The starting design is an 84-residue minibinder against a response regulator from Alphaproteobacteria, possibly a single domain of that protein.

Target: MLRVICGHVQEDFRVPDDILISVIDDDESLCLAMVGLIRSFGYRASGHGSAEAFLRSGEMARARCIVTDIHMAGLNGLELKQLLDEQECHVPVIMMTARTEEALLMRARESGALCLLQKPFPADALIGWIDKALAT

Starting design: QSFDEELADAFRKNPEALQLYAEFLKAELEAGIEGERAERYERRFVELLSELTRAKEEGASEREIEEGREKVLELIREIRRAPQ

Structure prediction before any mutation:
């Protein structure tokens, strides 16, 4: 990448084209909005309407961060995390939920997820956690 | 200024931007809007969202902020009414 100007305060960083953030949420419009949000910050992103669709995509082998809803039909977000662990996939997982139950928070914490975001959340909360995921 | 940069700026500064964007995309999906029509609606959406965001940043009155929000919502309603 060409260096543009030394000493300027610039967005001279481009996220490398191979950094992929996978988004999983069965709310299609929110899923697409989160993909758009993530892309507007320079990342690659893809959306999946289910955990099963994500698994079929092969993105488990390429994604640098997984953002998943917990409450989905079929394989839920906690079950997805467990399956990733069983397959020795150590990609950071950010979980999302509309619920605030203490038992859910403890299960997400015990799962080893990077964080649990309560919906609705501001966009900078999600991007901040993605940035943390990529820093590890 | 690029579309992505304007959208990201709104996301950083306007806590309701993600929800408005999700509603906008929902309207496009329900209306079956694709291609160049979708691109034109997205540009209009980002323009209106940027205006709302600027009004909030500049400390505009609550009435002026609500008027800006209403412009975004009216675009969303226009999309829902759009013929295929």

The binder sits on the target through its first two helices. From helix 1, A8, F11 and R12 gather around target F41, with A8 also meeting target S40 and F11 reaching target L37 and A123. From helix 2, L18 rests on a hydrophobic patch of target A33, L37 and F121, while Y21, A22, L25, K26 and L29 line the target helix between E28 and A33. All structures and binding effects here come from a prediction model, not from laboratory measurement.

Round 1: should L18M be adopted, the target is predicted to be held far more weakly. The model no longer settles on a bound arrangement. Methionine is hydrophobic too, so the patch at target A33, L37 and F121 probably depends on leucine's compact, branched shape.

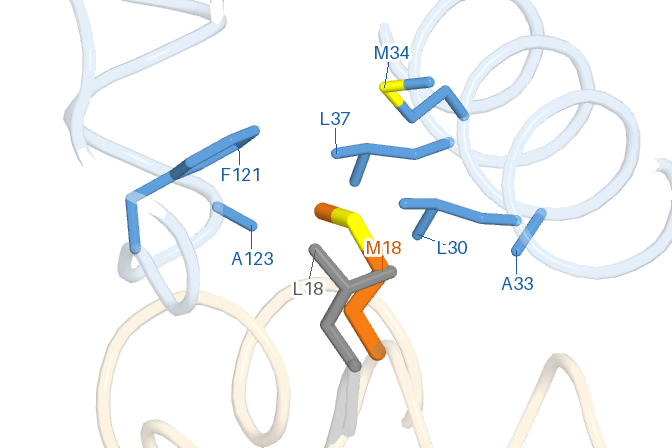
L18M near target A33, L37 and F121, with the old side chain gray, the new one orange and target residues blue. Each close-up shows one of several predicted models, with close polar atoms joined by dashes; a bond that most other predictions lack is treated as absent in the text.

Round 2: taken as a pair, G68K + V72I appears binding-neutral in the model. Both positions are in helix 4 and stay clear of the target. Binder Y21 picks up a contact with target I5, without evident benefit.

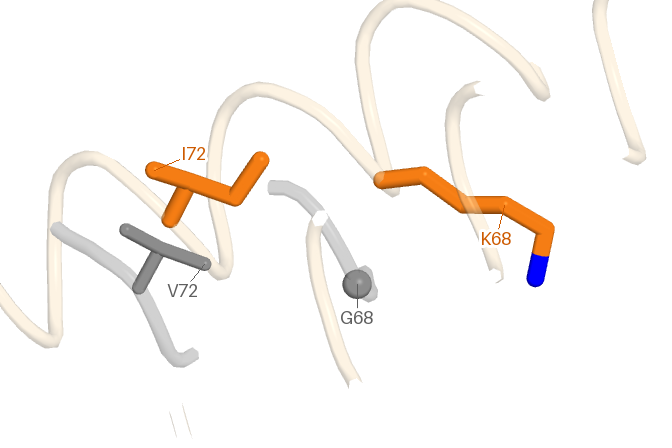
G68K + V72I, with no target residue close enough to draw.

Round 3: in this model, A8V + F11Y + Y21I appears to leave the binder much worse at binding. No reliable complex emerges. Valine may crowd target S40 and F41, tyrosine brings a hydroxyl to a nonpolar site, and isoleucine removes the ring beside target A33, but their effects cannot be separated.

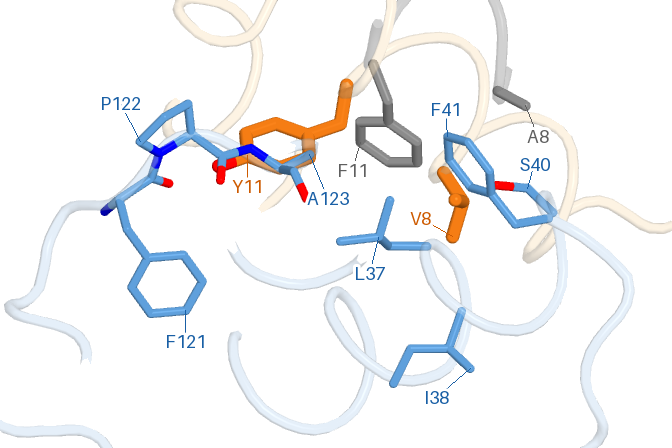
F11Y and A8V laid onto the earlier pose, near target L37, S40, F41 and A123.

Round 4 is G68Q, and the predicted call is no real difference. Like glycine and lysine, glutamine at this helix 4 position has no lasting contact with the target.

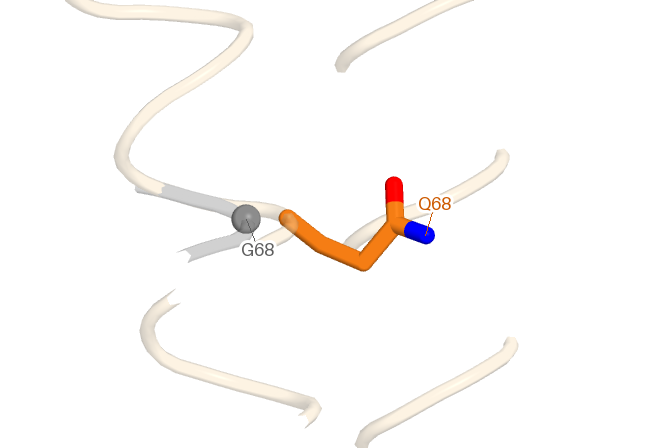
G68Q, with no target residue close enough to draw.

Round 5: should L18R be adopted, the expected hold on the target is far weaker. The binder cannot be placed with confidence. Burying a long, charged side chain against target L37 and F121 is likely costly, and this fits a preference for leucine's shape.

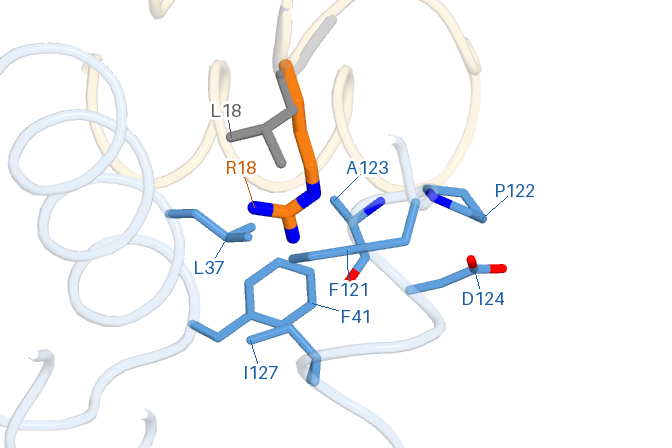
L18R laid onto the earlier pose, near target L37, F121 and A123.

Round 6: taken together, F11S + L18V + A22S appears to strongly disfavor binding in the model. The docking again becomes uncertain. Valine shortens the side chain at position 18, and the serines put polar groups beside target L37, F41 and L30, so the hydrophobic face is plausibly weakened in several places.

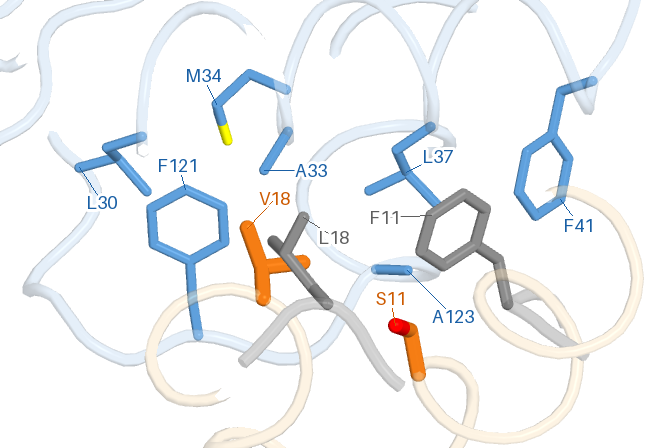
L18V and F11S near target A33, L37, F41 and F121.

Round 7: in this model, E6M + Q19W + I76Y appears to leave the binder much better at binding. Q19, in helix 2, only grazed target P120. W19 lies against target L30, K119, P120 and F121 and hydrogen-bonds to the F121 backbone, as suits a broad ring with an NH donor. The pose shifts, with binder L25 gaining target S29 and binder A8 losing target F41. Positions 6 and 76 stay off the interface, which makes W19 the visible explanation, though it is not tested alone. All three substitutions are carried forward.

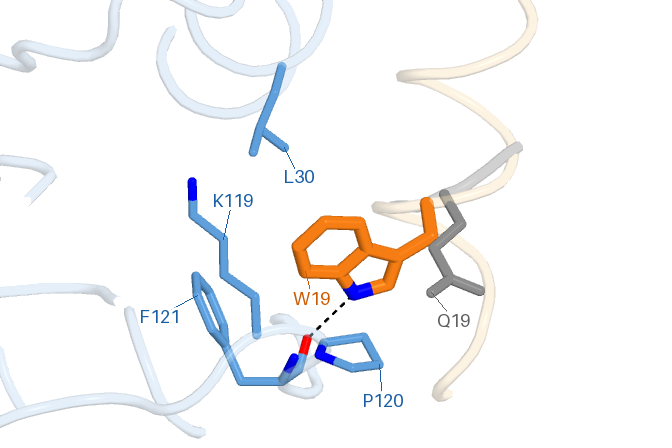
Q19W near target L30, K119, P120 and F121.

Round 8 is W19F + L25V + L29W, and the predicted call is far worse than the best design so far. F19 keeps tryptophan's neighbors but cannot donate the hydrogen bond. V25 loses target L32 and A33, and W29 lets go of target E28 and S29. The pose moves, and this end of helix 2 seems poorly seated.

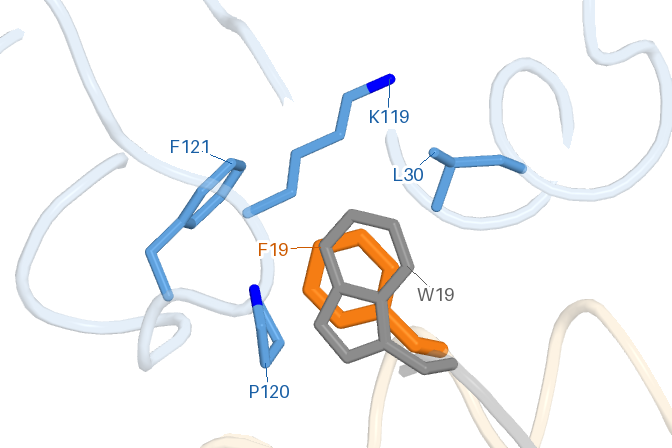
W19F near target L30, K119, P120 and F121.

Round 9: should A8Q + W19M be adopted, the modelled hold becomes far weaker. M19 retains only target L30, giving up the loop and its hydrogen bond. Q8 trades alanine's snug contact with target S40 for a hydrogen bond to its backbone. Either the lost loop contact or the added bulk at position 8 could be responsible.

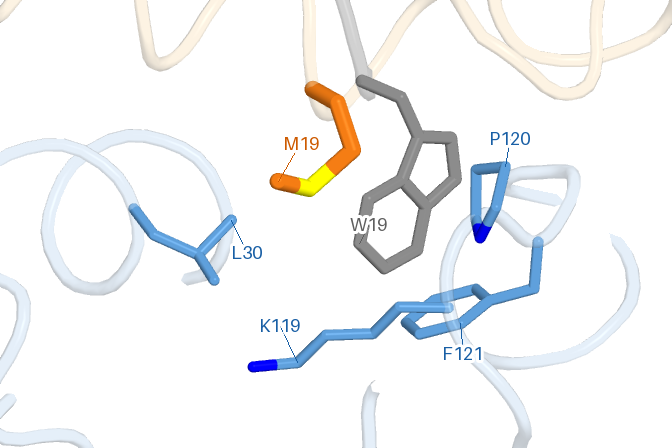
W19M near target L30, K119, P120 and F121.

Round 10: taken on its own, D4Q appears to leave predicted binding about the same. D4, early in helix 1, just brushes target S40, and Q4 brushes target I5 as well. The pose shifts and binder L25 loses target S29, but the charge at this edge seems to matter little.

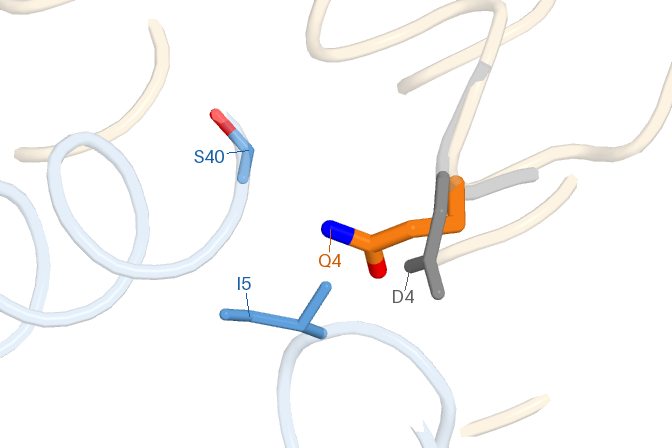
D4Q near target I5 and S40, with the old binder laid onto the new pose.

Round 11: in this model, F11M + L25F + L29E appears to leave the binder much worse at binding. M11 and F25 keep their predecessors' contacts. E29 hydrogen-bonds to target S29 but sits close to the like charge of target E28. Repulsion is a plausible cause, although the other substitutions may contribute.

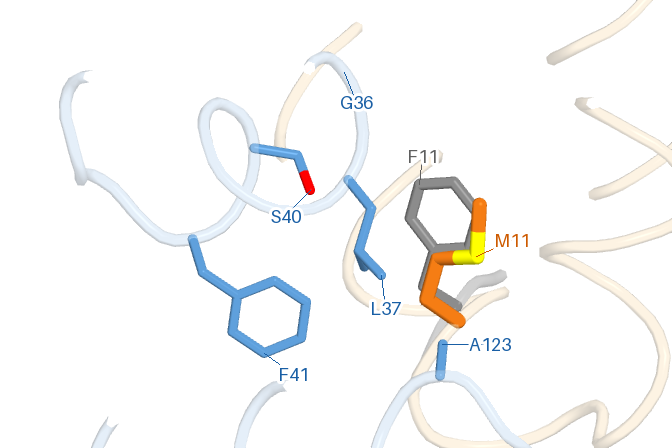
F11M near target L37, F41 and A123.

Round 12 is W19Q + E70Q, and the predicted call is about the same. The restored Q19 again only skims target P120, and position 70 in helix 4 stays out of contact. Binder L18 gains target A123 while binder L25 loses target S29. The contacts do not explain why giving up the loop costs so little, which casts doubt on crediting W19 for round 7. W19 stays in the best design so far.

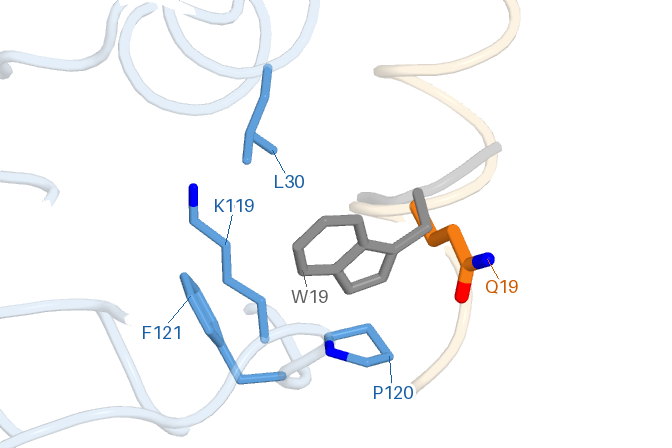
W19Q near target L30, K119, P120 and F121.

Round 13: should L25H be adopted, the target is predicted to be held more tightly. H25 meets the same target residues as leucine: S29, L32 and A33. Elsewhere, binder D4, A8 and L18 settle against target S40, F41 and A123, respectively. A flat, partly polar ring may suit this mixed surface and let both helices seat better. L25H is carried forward.

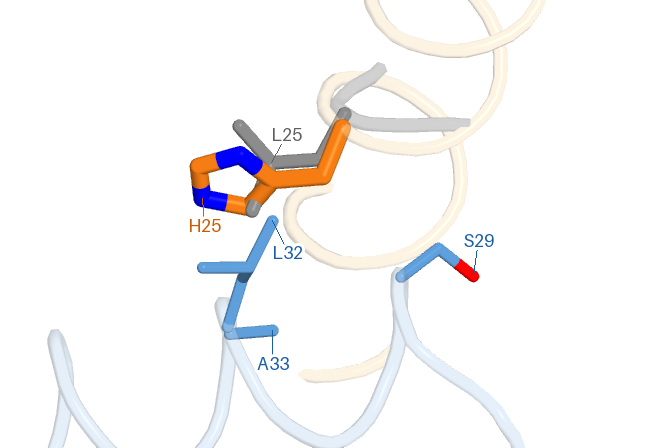
L25H near target S29, L32 and A33.

Round 14: taken together, A8L + P15E + L29K appears to strongly disfavor binding in the model. No dependable placement is found. Leucine may be too large beside target S40 and F41, glutamate replaces a rigid loop proline near target P122, and lysine puts a charge where leucine met target L32. Any benefit from facing target E28 with a positive charge is not apparent in this combination.

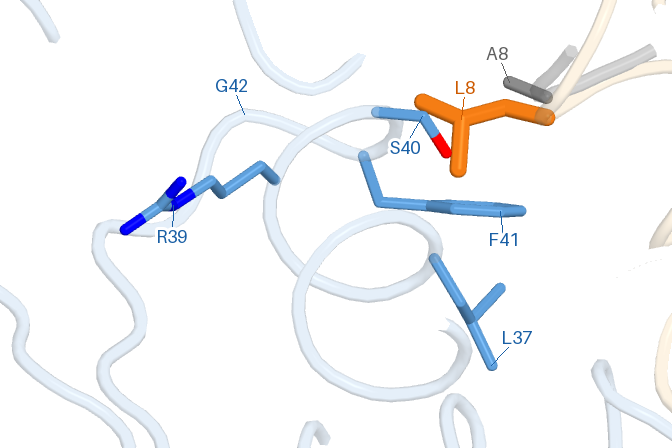
A8L laid onto the earlier pose, near target S40 and F41.

Round 15: in this model, L7T + A8G + Y21Q appears to leave the binder much worse at binding. T7 loses target S40, G8 loses target F41 and hardly reaches S40, and Q21 keeps target A33 but not G36. Binder D4 and F11 also shed contacts. Helix 1 seems to loosen, despite a new hydrogen bond from binder R12 to the target S40 backbone.

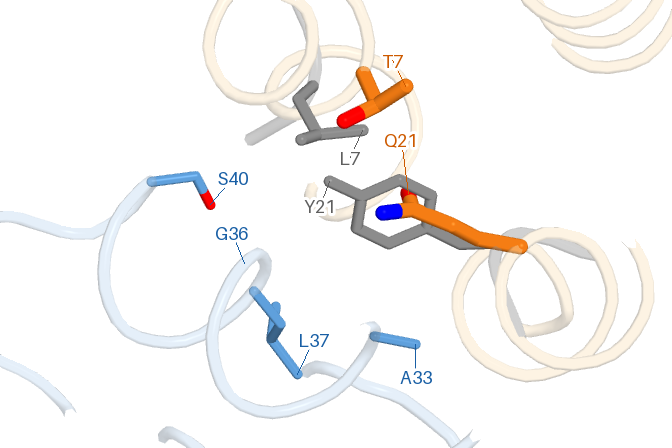
Y21Q and L7T near target A33, G36, L37 and S40.

Round 16 is D4S + A22V + K26N, and the predicted call is far worse. The model finds no convincing complex. D4 lay against target S40, and K26 only glanced off target S29. A22 fitted against target L30, where a branched valine might push the helices apart, though it is not tested alone.

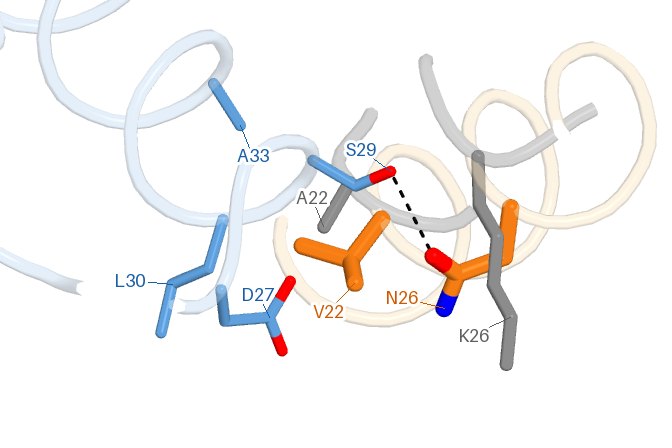
A22V and K26N near target D27, S29, L30 and A33.

Round 17: should L29Y be adopted, the target is expected to be held more weakly. Leucine spans target E28, S29 and L32, whereas tyrosine keeps only E28. A new hydrogen bond from the binder K26 backbone to target S29 does not make up for it. The rigid ring probably fits less well than leucine.

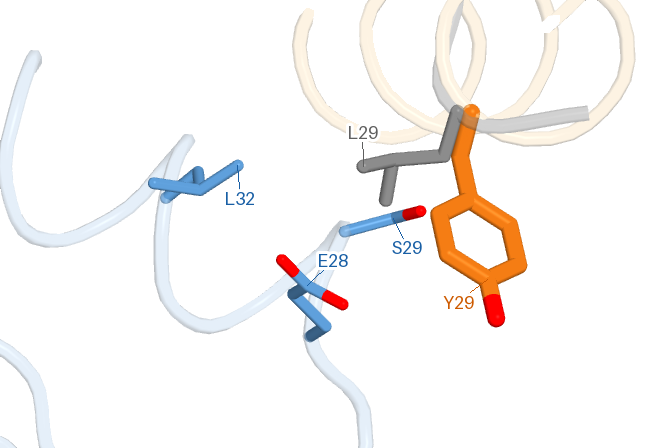
L29Y near target E28, S29 and L32.

Round 18: taken as a pair, F11A + L73E appears to favor binding in the model. A11 still meets target L37 and F41, giving up A123, while binder L18 gains target L30. Position 73 in helix 4 stays off the interface. The smaller side chain may let the binder settle closer, but the credit could be shared. Both substitutions are carried forward.

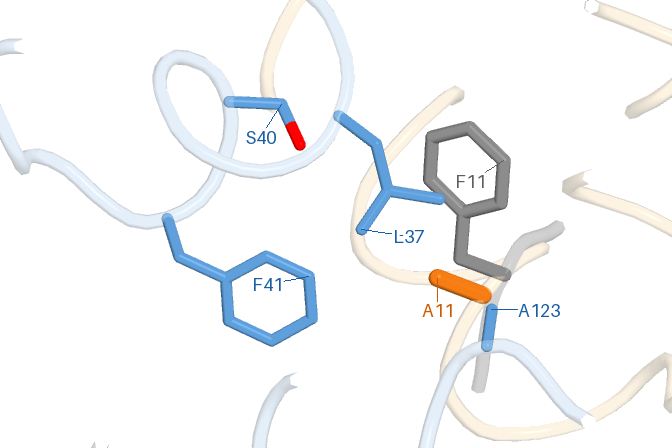
F11A near target L37, F41 and A123.

Round 19: in this model, D4Q + A11W appears to leave the binder much worse at binding. W11 leaves target F41 but reaches target L37, F121, P122, A123 and L126, hydrogen-bonding to the F121 backbone. The pose shifts: Q4 moves off target S40, binder L7 and A8 lose it too, and A8 also loses target F41. Since D4Q was neutral in an earlier background, the likelier cause is tryptophan levering helix 1 out of place.

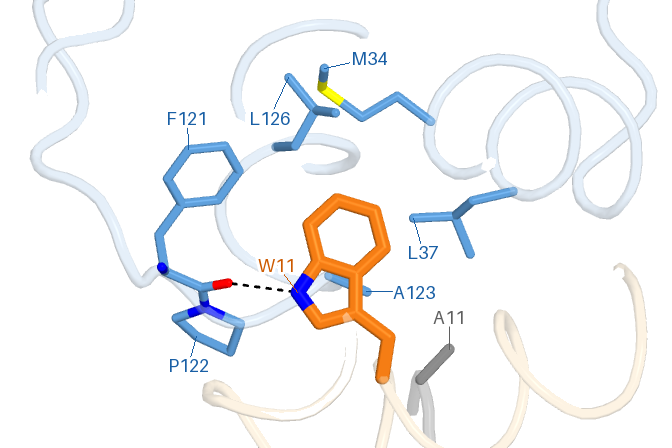
A11W near target L37, F121, P122, A123 and L126, with the old binder laid onto the new pose.

The best design overall comes from round 18 and carries E6M + F11A + Q19W + L25H + L73E + I76Y. It is predicted to bind far better than the start, with a confidently modelled interface.

Final design: QSFDEMLADAARKNPEALWLYAEFHKAELEAGIEGERAERYERRFVELLSELTRAKEEGASEREIEEGREKVEELYREIRRAPQ

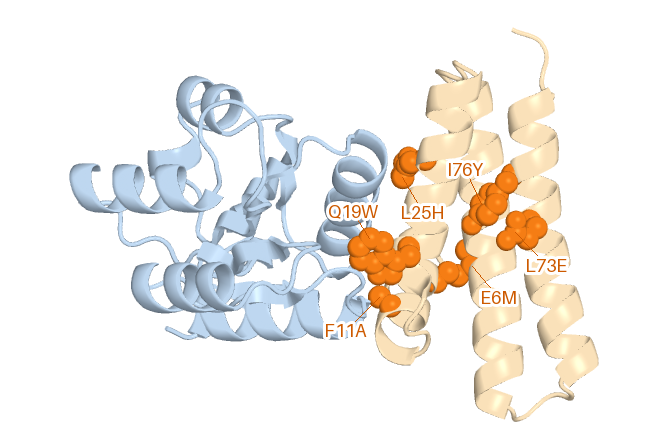
The final complex, with the target pale blue, the binder pale orange and side chains that differ from the start as orange spheres.

The predictions favor a closely fitted, mostly hydrophobic face built around binder L18, which covers target L30, A33, M34, L37, F121 and A123. Leucine is also favored at binder position 29, beside target L32, and histidine is preferred over leucine at position 25. Small side chains appear to suit binder positions 8, 11 and 22, although that evidence comes from combined substitutions. Binder L7, R12 and Y21 complete the face along the target helix from A33 to F41. Binder W19 adds loop contact and a backbone hydrogen bond, but may be dispensable.

The predictions disfavor methionine or arginine at binder position 18 and tyrosine at 29. Less certainly, they argue against an acidic residue facing target E28, tryptophan at binder position 11, and extra bulk at 8 or 22. New hydrogen bonds do not reliably help when the helices lose their fit.